Side-chain swaps in a minibinder for a DUF1893 protein

The target was a DUF1893 domain-containing protein from the DPANN group, possibly one domain of it. Its site combined a helix near the N-terminus, several strands and neighboring loops.

Target sequence: MIFSKYSLVLVNEDKVVFQSSLSGLRPLVECVKTNAGGNCILYDKVIGLAAARIIVHSGLISKVVTPLASYPAKKLLEEDGITVEADEVVEKILNKDKTAPCPMEVKALEMDNEQFFKFMIGKFGG

Starting binder, 94 residues: NEEEDMAGLSPELREILEDLVKLLVQGKDDEFKAEAKKLAGSKYGKEAKKFAKSMIKKNKAKAAKLKKAGKSRAYLNALMAYAFYSKLLKIMNQ

All structures and binding outcomes here were computed, and none was measured. Every swap was made in the binder, on the baseline, meaning the best design so far.

1. The first mutant combined V21N and K67F. V21 in helix 2 had rested on target I2 and F3, and K67 in helix 4 had formed a salt bridge with target D14. Predicted binding strength seemed level with the baseline, which was kept. N21 lay against target M1 and F3, while F67 only grazed target I41. In this pairing, the salt bridge appeared dispensable.

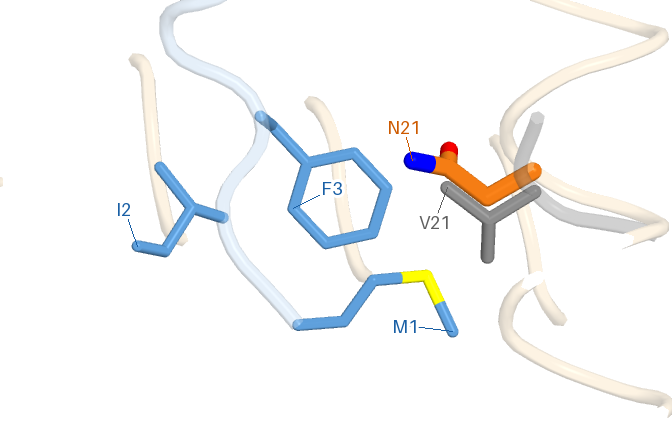
V21N beside target M1, I2 and F3, with the old side chain gray, the new one orange and target residues blue. Throughout, dashed lines are the polar contacts of just the one model drawn; a bond that most other predictions lack is treated as absent in the text.

2. V25I, L76Y and N77D came together. V25 had touched target K5, Y6 and S21; in helix 5, L76 had packed on target V9 and Y43, and N77 had brushed target M1. Modelled binding was far worse than the baseline's. No reliable pose emerged, and no single swap could be blamed.

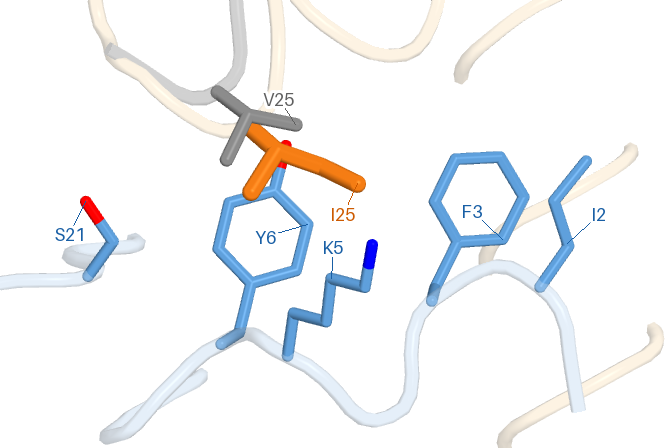
V25I with target I2, F3, K5, Y6 and S21.

3. L76F alone replaced the leucine lying on target V9 and Y43. The predicted binding call was greatly weakened relative to the baseline. The model could not place the binder confidently. A rigid ring probably suited this hydrophobic spot less well than leucine's smaller, branched chain.

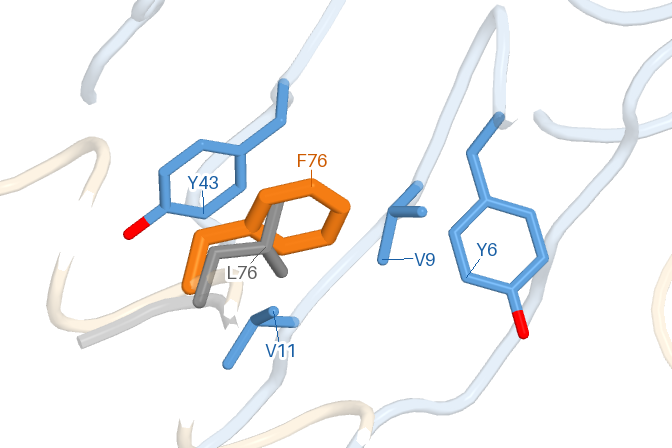
L76F with target Y6, V9, V11 and Y43.

4. S72R, Y75H and F84D changed helix 5. S72 had touched target V65 and hydrogen-bonded to target E85, Y75 had bonded to target D14, and F84 had leaned on target F3. Predicted binding strength seemed far below the baseline's. With no trustworthy pose, the cause stayed unresolved.

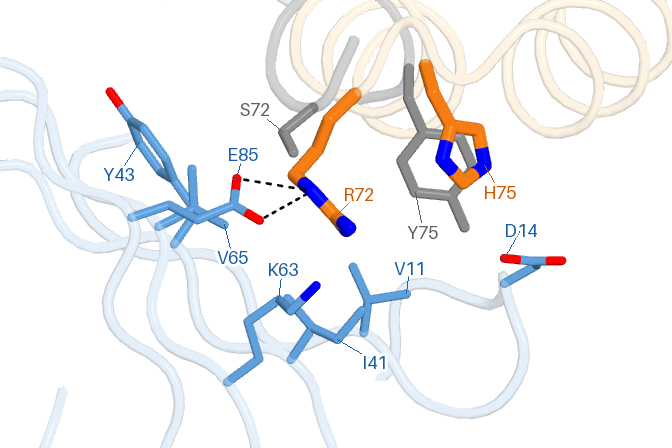
S72R and Y75H with target D14, Y43, V65 and E85.

5. L24D replaced a helix 2 leucine that had scarcely reached target Y6 and Q19. Modelled binding was far better, and this mutant became the baseline. D24 hydrogen-bonded to both residues, while binder M80 gained contact with target Q19 and binder A83 with target V16. A short polar group apparently suited the nearby hydroxyl and amide, which leucine could not bond to.

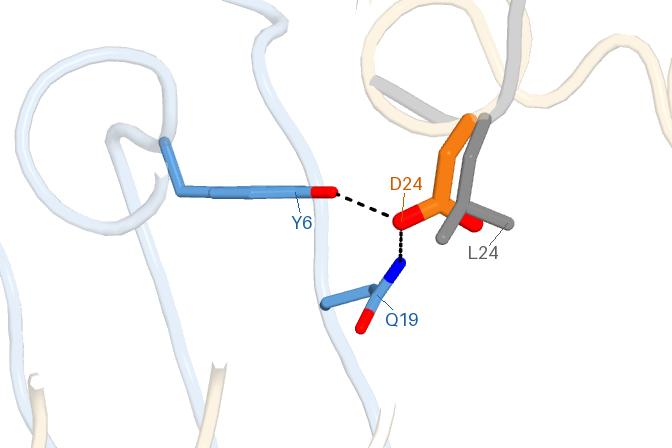
L24D with target Y6 and Q19.

6. D24Y was paired with R73Y. D24 had bonded to target Y6 and Q19; R73 in helix 5 had lain on target Y43 and formed a salt bridge with target D87. The predicted call was weaker binding than the baseline's. Y73 made broad contact, including target F3 and V65, but Y24 merely rested on target Q19. Losing the bonds at 24 may have outweighed the added packing.

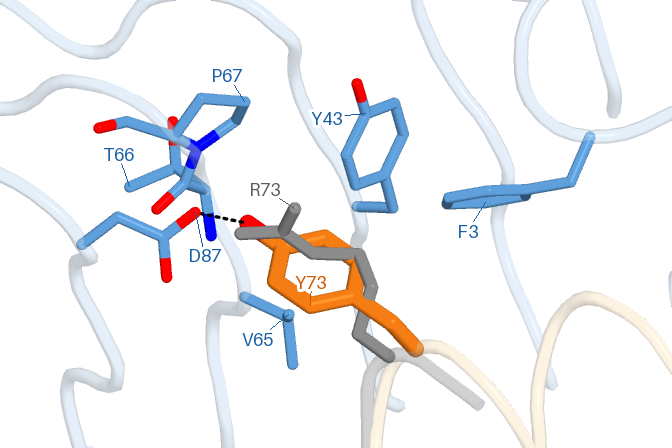
R73Y with target F3, Y43, V65 and D87.

7. R73K shortened the positive side chain that met target Y43 and D87. Predicted binding strength seemed level with the baseline, which stayed. K73 kept the salt bridge and touched target V65, suggesting that either basic residue could serve.

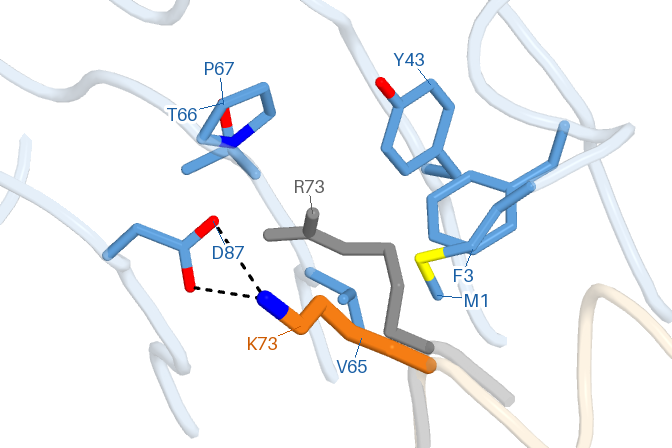
R73K with target Y43, V65 and D87.

8. D24S removed the carboxylate that bonded to target Y6 and Q19. Modelled binding was on par with the baseline's, and D24 was retained. S24 bonded only to target Y6, so a small hydrogen-bonding group seemed sufficient, with no need for charge.

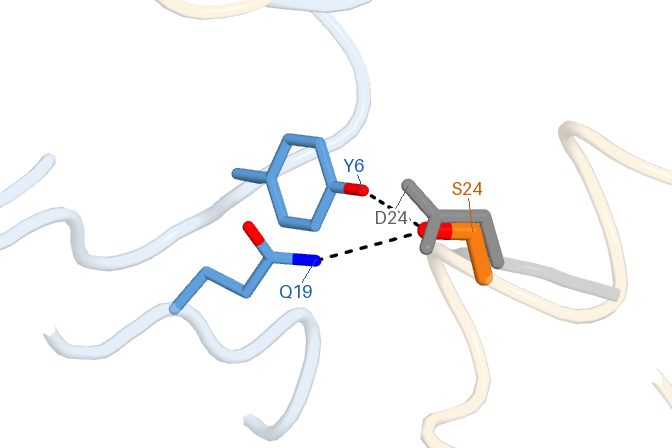
D24S with target Y6 and Q19.

9. K67Y replaced the lysine paired with target D14. The predicted binding call was weakened relative to the baseline. Y67 found no stable partner, and binder L76 lost contact with target Y43. Since the mutant carrying F67 had shed the salt bridge without penalty, that loss alone was an incomplete explanation.

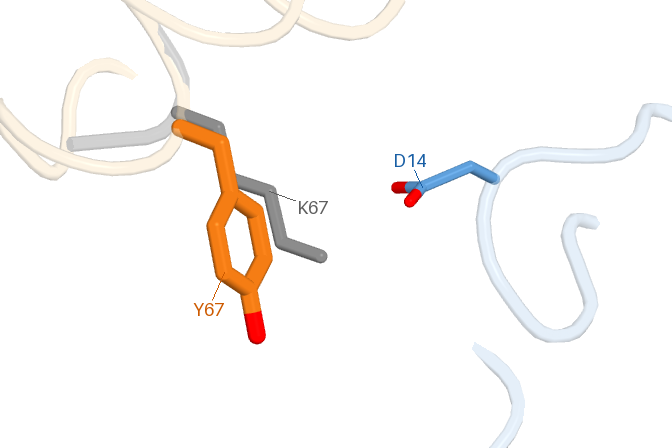
K67Y with target D14.

10. N77Y and A83I enlarged two helix 5 residues. N77 had grazed target F3, and A83 had sat on target V16. Predicted binding strength seemed far lower than the baseline's. The new residues packed on those same partners, but binder D24 and M80 lost their contacts with target Q19. The added bulk may have shifted the binder.

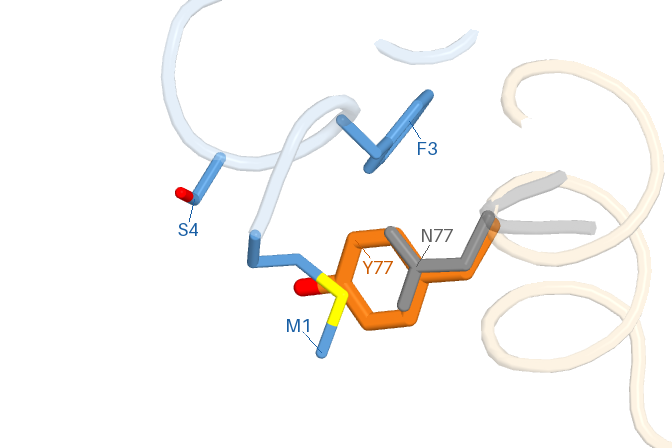
N77Y with target M1, F3 and S4.

11. A81G trimmed a helix 5 alanine that by then had no lasting target contact. Modelled binding matched that of the baseline, which was kept. G81 just brushed target I2, and the methyl group had apparently contributed little.

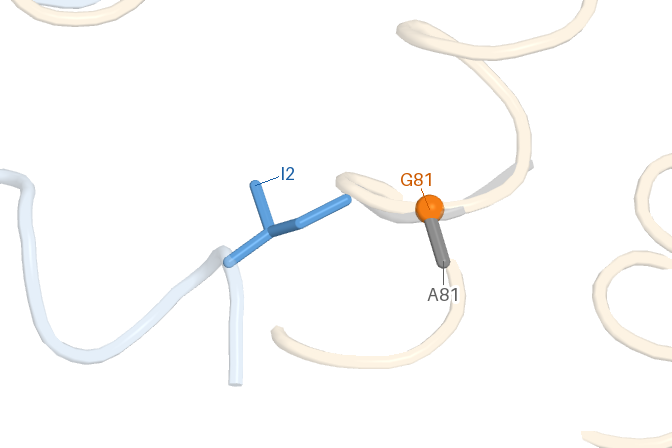
A81G with target I2.

12. This mutant carried D24Y, V25R and K67N. D24 had bonded to target Y6 and Q19, V25 had touched target K5, Y6 and S21, and K67 had paired with target D14. The predicted call was weaker binding than the baseline's. Y24 bonded to target Q19, R25 turned to target I2 and F3, and N67 hardly reached target D14. Binder M80 and A83 came off target V16, hinting that the changes together unseated helix 5.

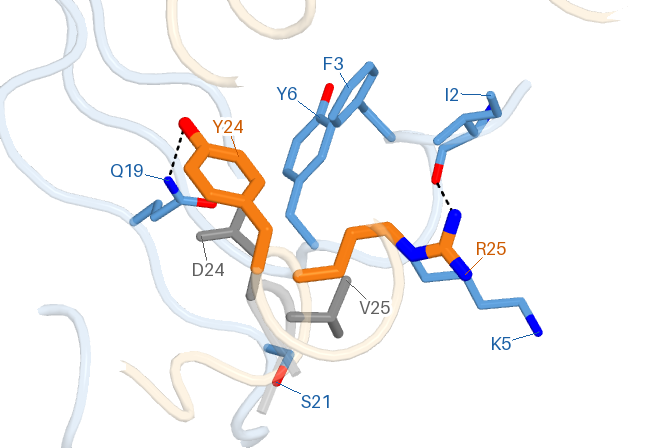
V25R and D24Y with target I2, F3, Y6 and Q19.

13. R73M came with N77G. R73 had met target Y43 and D87, while N77 had only skimmed target F3. Predicted binding strength seemed higher, and both swaps entered the baseline. M73 packed on target I2 and F3, and binder L76 and M80 also reached I2, which binder V21 left. Methionine's flexible nonpolar chain and the room freed by glycine may have let helix 5 settle there, though neither swap was tested alone.

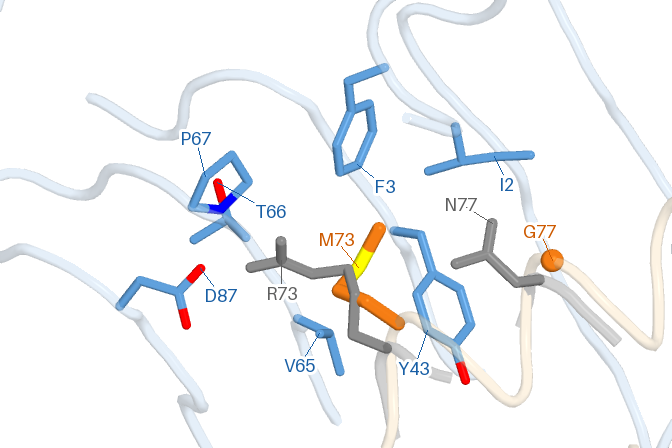
R73M and N77G with target I2, F3, Y43 and D87.

14. M73L exchanged the methionine resting on target I2 and F3. Modelled binding was on par with the baseline's, so M73 stayed. L73 touched target F3 and V65, suggesting that either aliphatic chain could cover this patch.

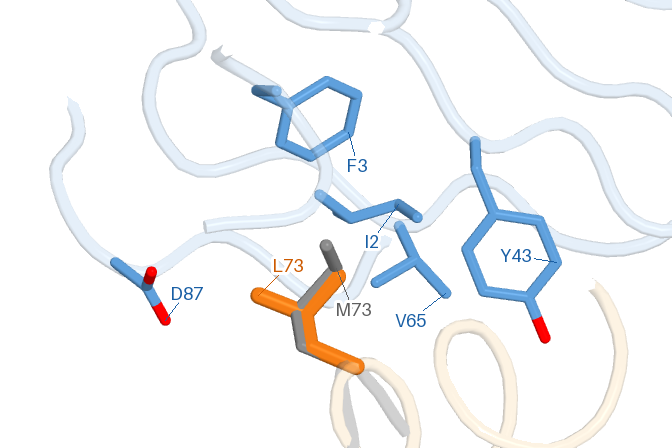
M73L with target I2, F3 and V65.

15. V21Q, A74E and A83D were combined. V21 had by then only grazed target K5, A74 in helix 5 had no steady partner, and A83 had lightly touched target V16. The predicted binding call was improved, making this mutant the baseline. D83 packed on target V16, while Q21 and E74 made no lasting contact. These contacts did not explain the gain.

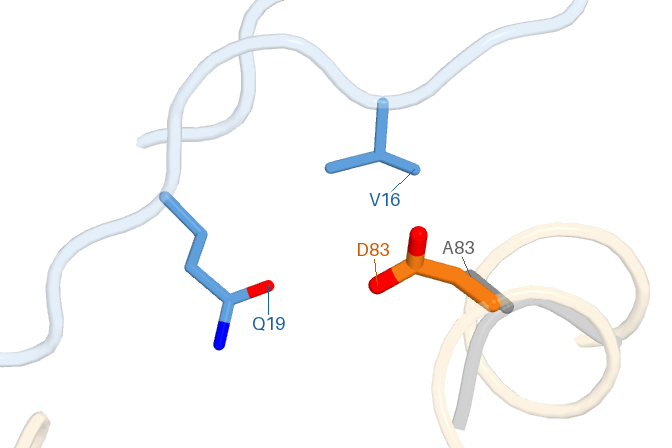
A83D with target V16 and Q19.

16. L76F and L79Y replaced two helix 5 leucines. L76 had packed on target I2, V9 and Y43, and L79 on target V11, D14 and V16. Predicted binding strength seemed far below the baseline's. No dependable pose was found, echoing the result for L76F alone.

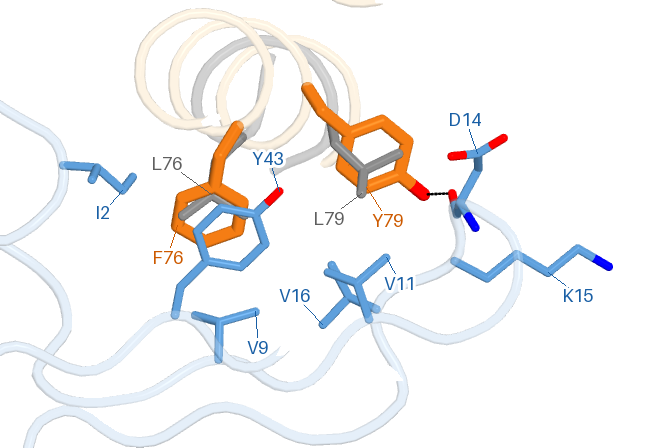
L76F and L79Y with target V9, V11, V16 and Y43.

17. Q26Y joined L76F and L79F. Q26 in helix 2 had brushed target S21, and the leucines had covered target residues including V9, V11 and V16. Modelled binding was far worse than the baseline's. Y26 rested on target S21 and both phenylalanines kept the leucines' partners, but binder V25, M73 and M80 each lost a contact. The rings may have fitted only by displacing their neighbors.

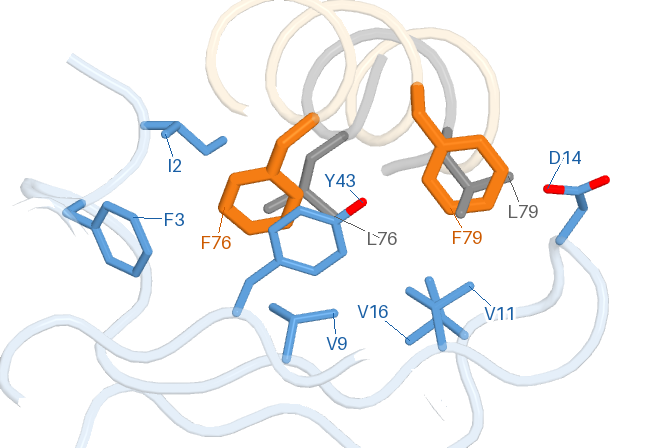
L76F and L79F with target F3, V9, V11, V16 and Y43.

18. Y75S removed a ring that had packed on target Y43 and hydrogen-bonded to target D14. The predicted binding call was weakened relative to the baseline. S75 held no target contact; serine offered a hydroxyl too, but probably lacked the reach.

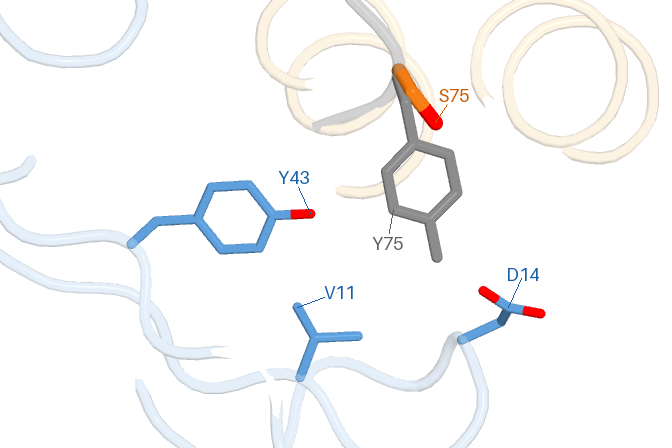
Y75S with target V11, D14 and Y43.

The best design overall was mutant 15, carrying V21Q, L24D, R73M, A74E, N77G and A83D. It was predicted to bind far better than the start, with a confidently modelled interface.

Final binder: NEEEDMAGLSPELREILEDLQKLDVQGKDDEFKAEAKKLAGSKYGKEAKKFAKSMIKKNKAKAAKLKKAGKSMEYLGALMAYDFYSKLLKIMNQ

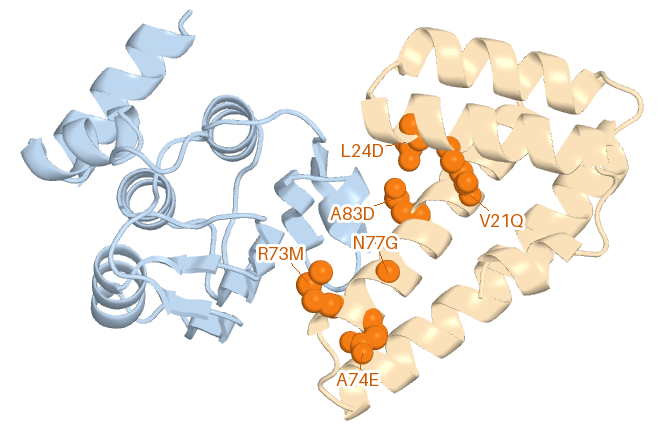
The final complex, with the target pale blue, the binder pale orange and side chains differing from the start as orange spheres.

The predictions favored a nonpolar face on binder helix 5, with L76, L79 and M80 covering target I2, V9, V11, V16 and Y43. Methionine or leucine at 73, alongside G77, suited the patch around target F3. Around this core, they favored a small hydrogen-bonding residue at 24 near target Y6 and Q19, and the long reach of Y75 toward target D14. Binder V25 on target K5 and Y6, K67 at target D14 and S72 at target E85 also remained, though only K67 was tested alone.

The predictions argued most clearly against an aromatic ring at 76, and also against tyrosine at 67 and serine at 75. Tyrosine at 24, rings at 79 and extra bulk at 77 and 83 fared poorly only in combinations, so those cautions were less certain.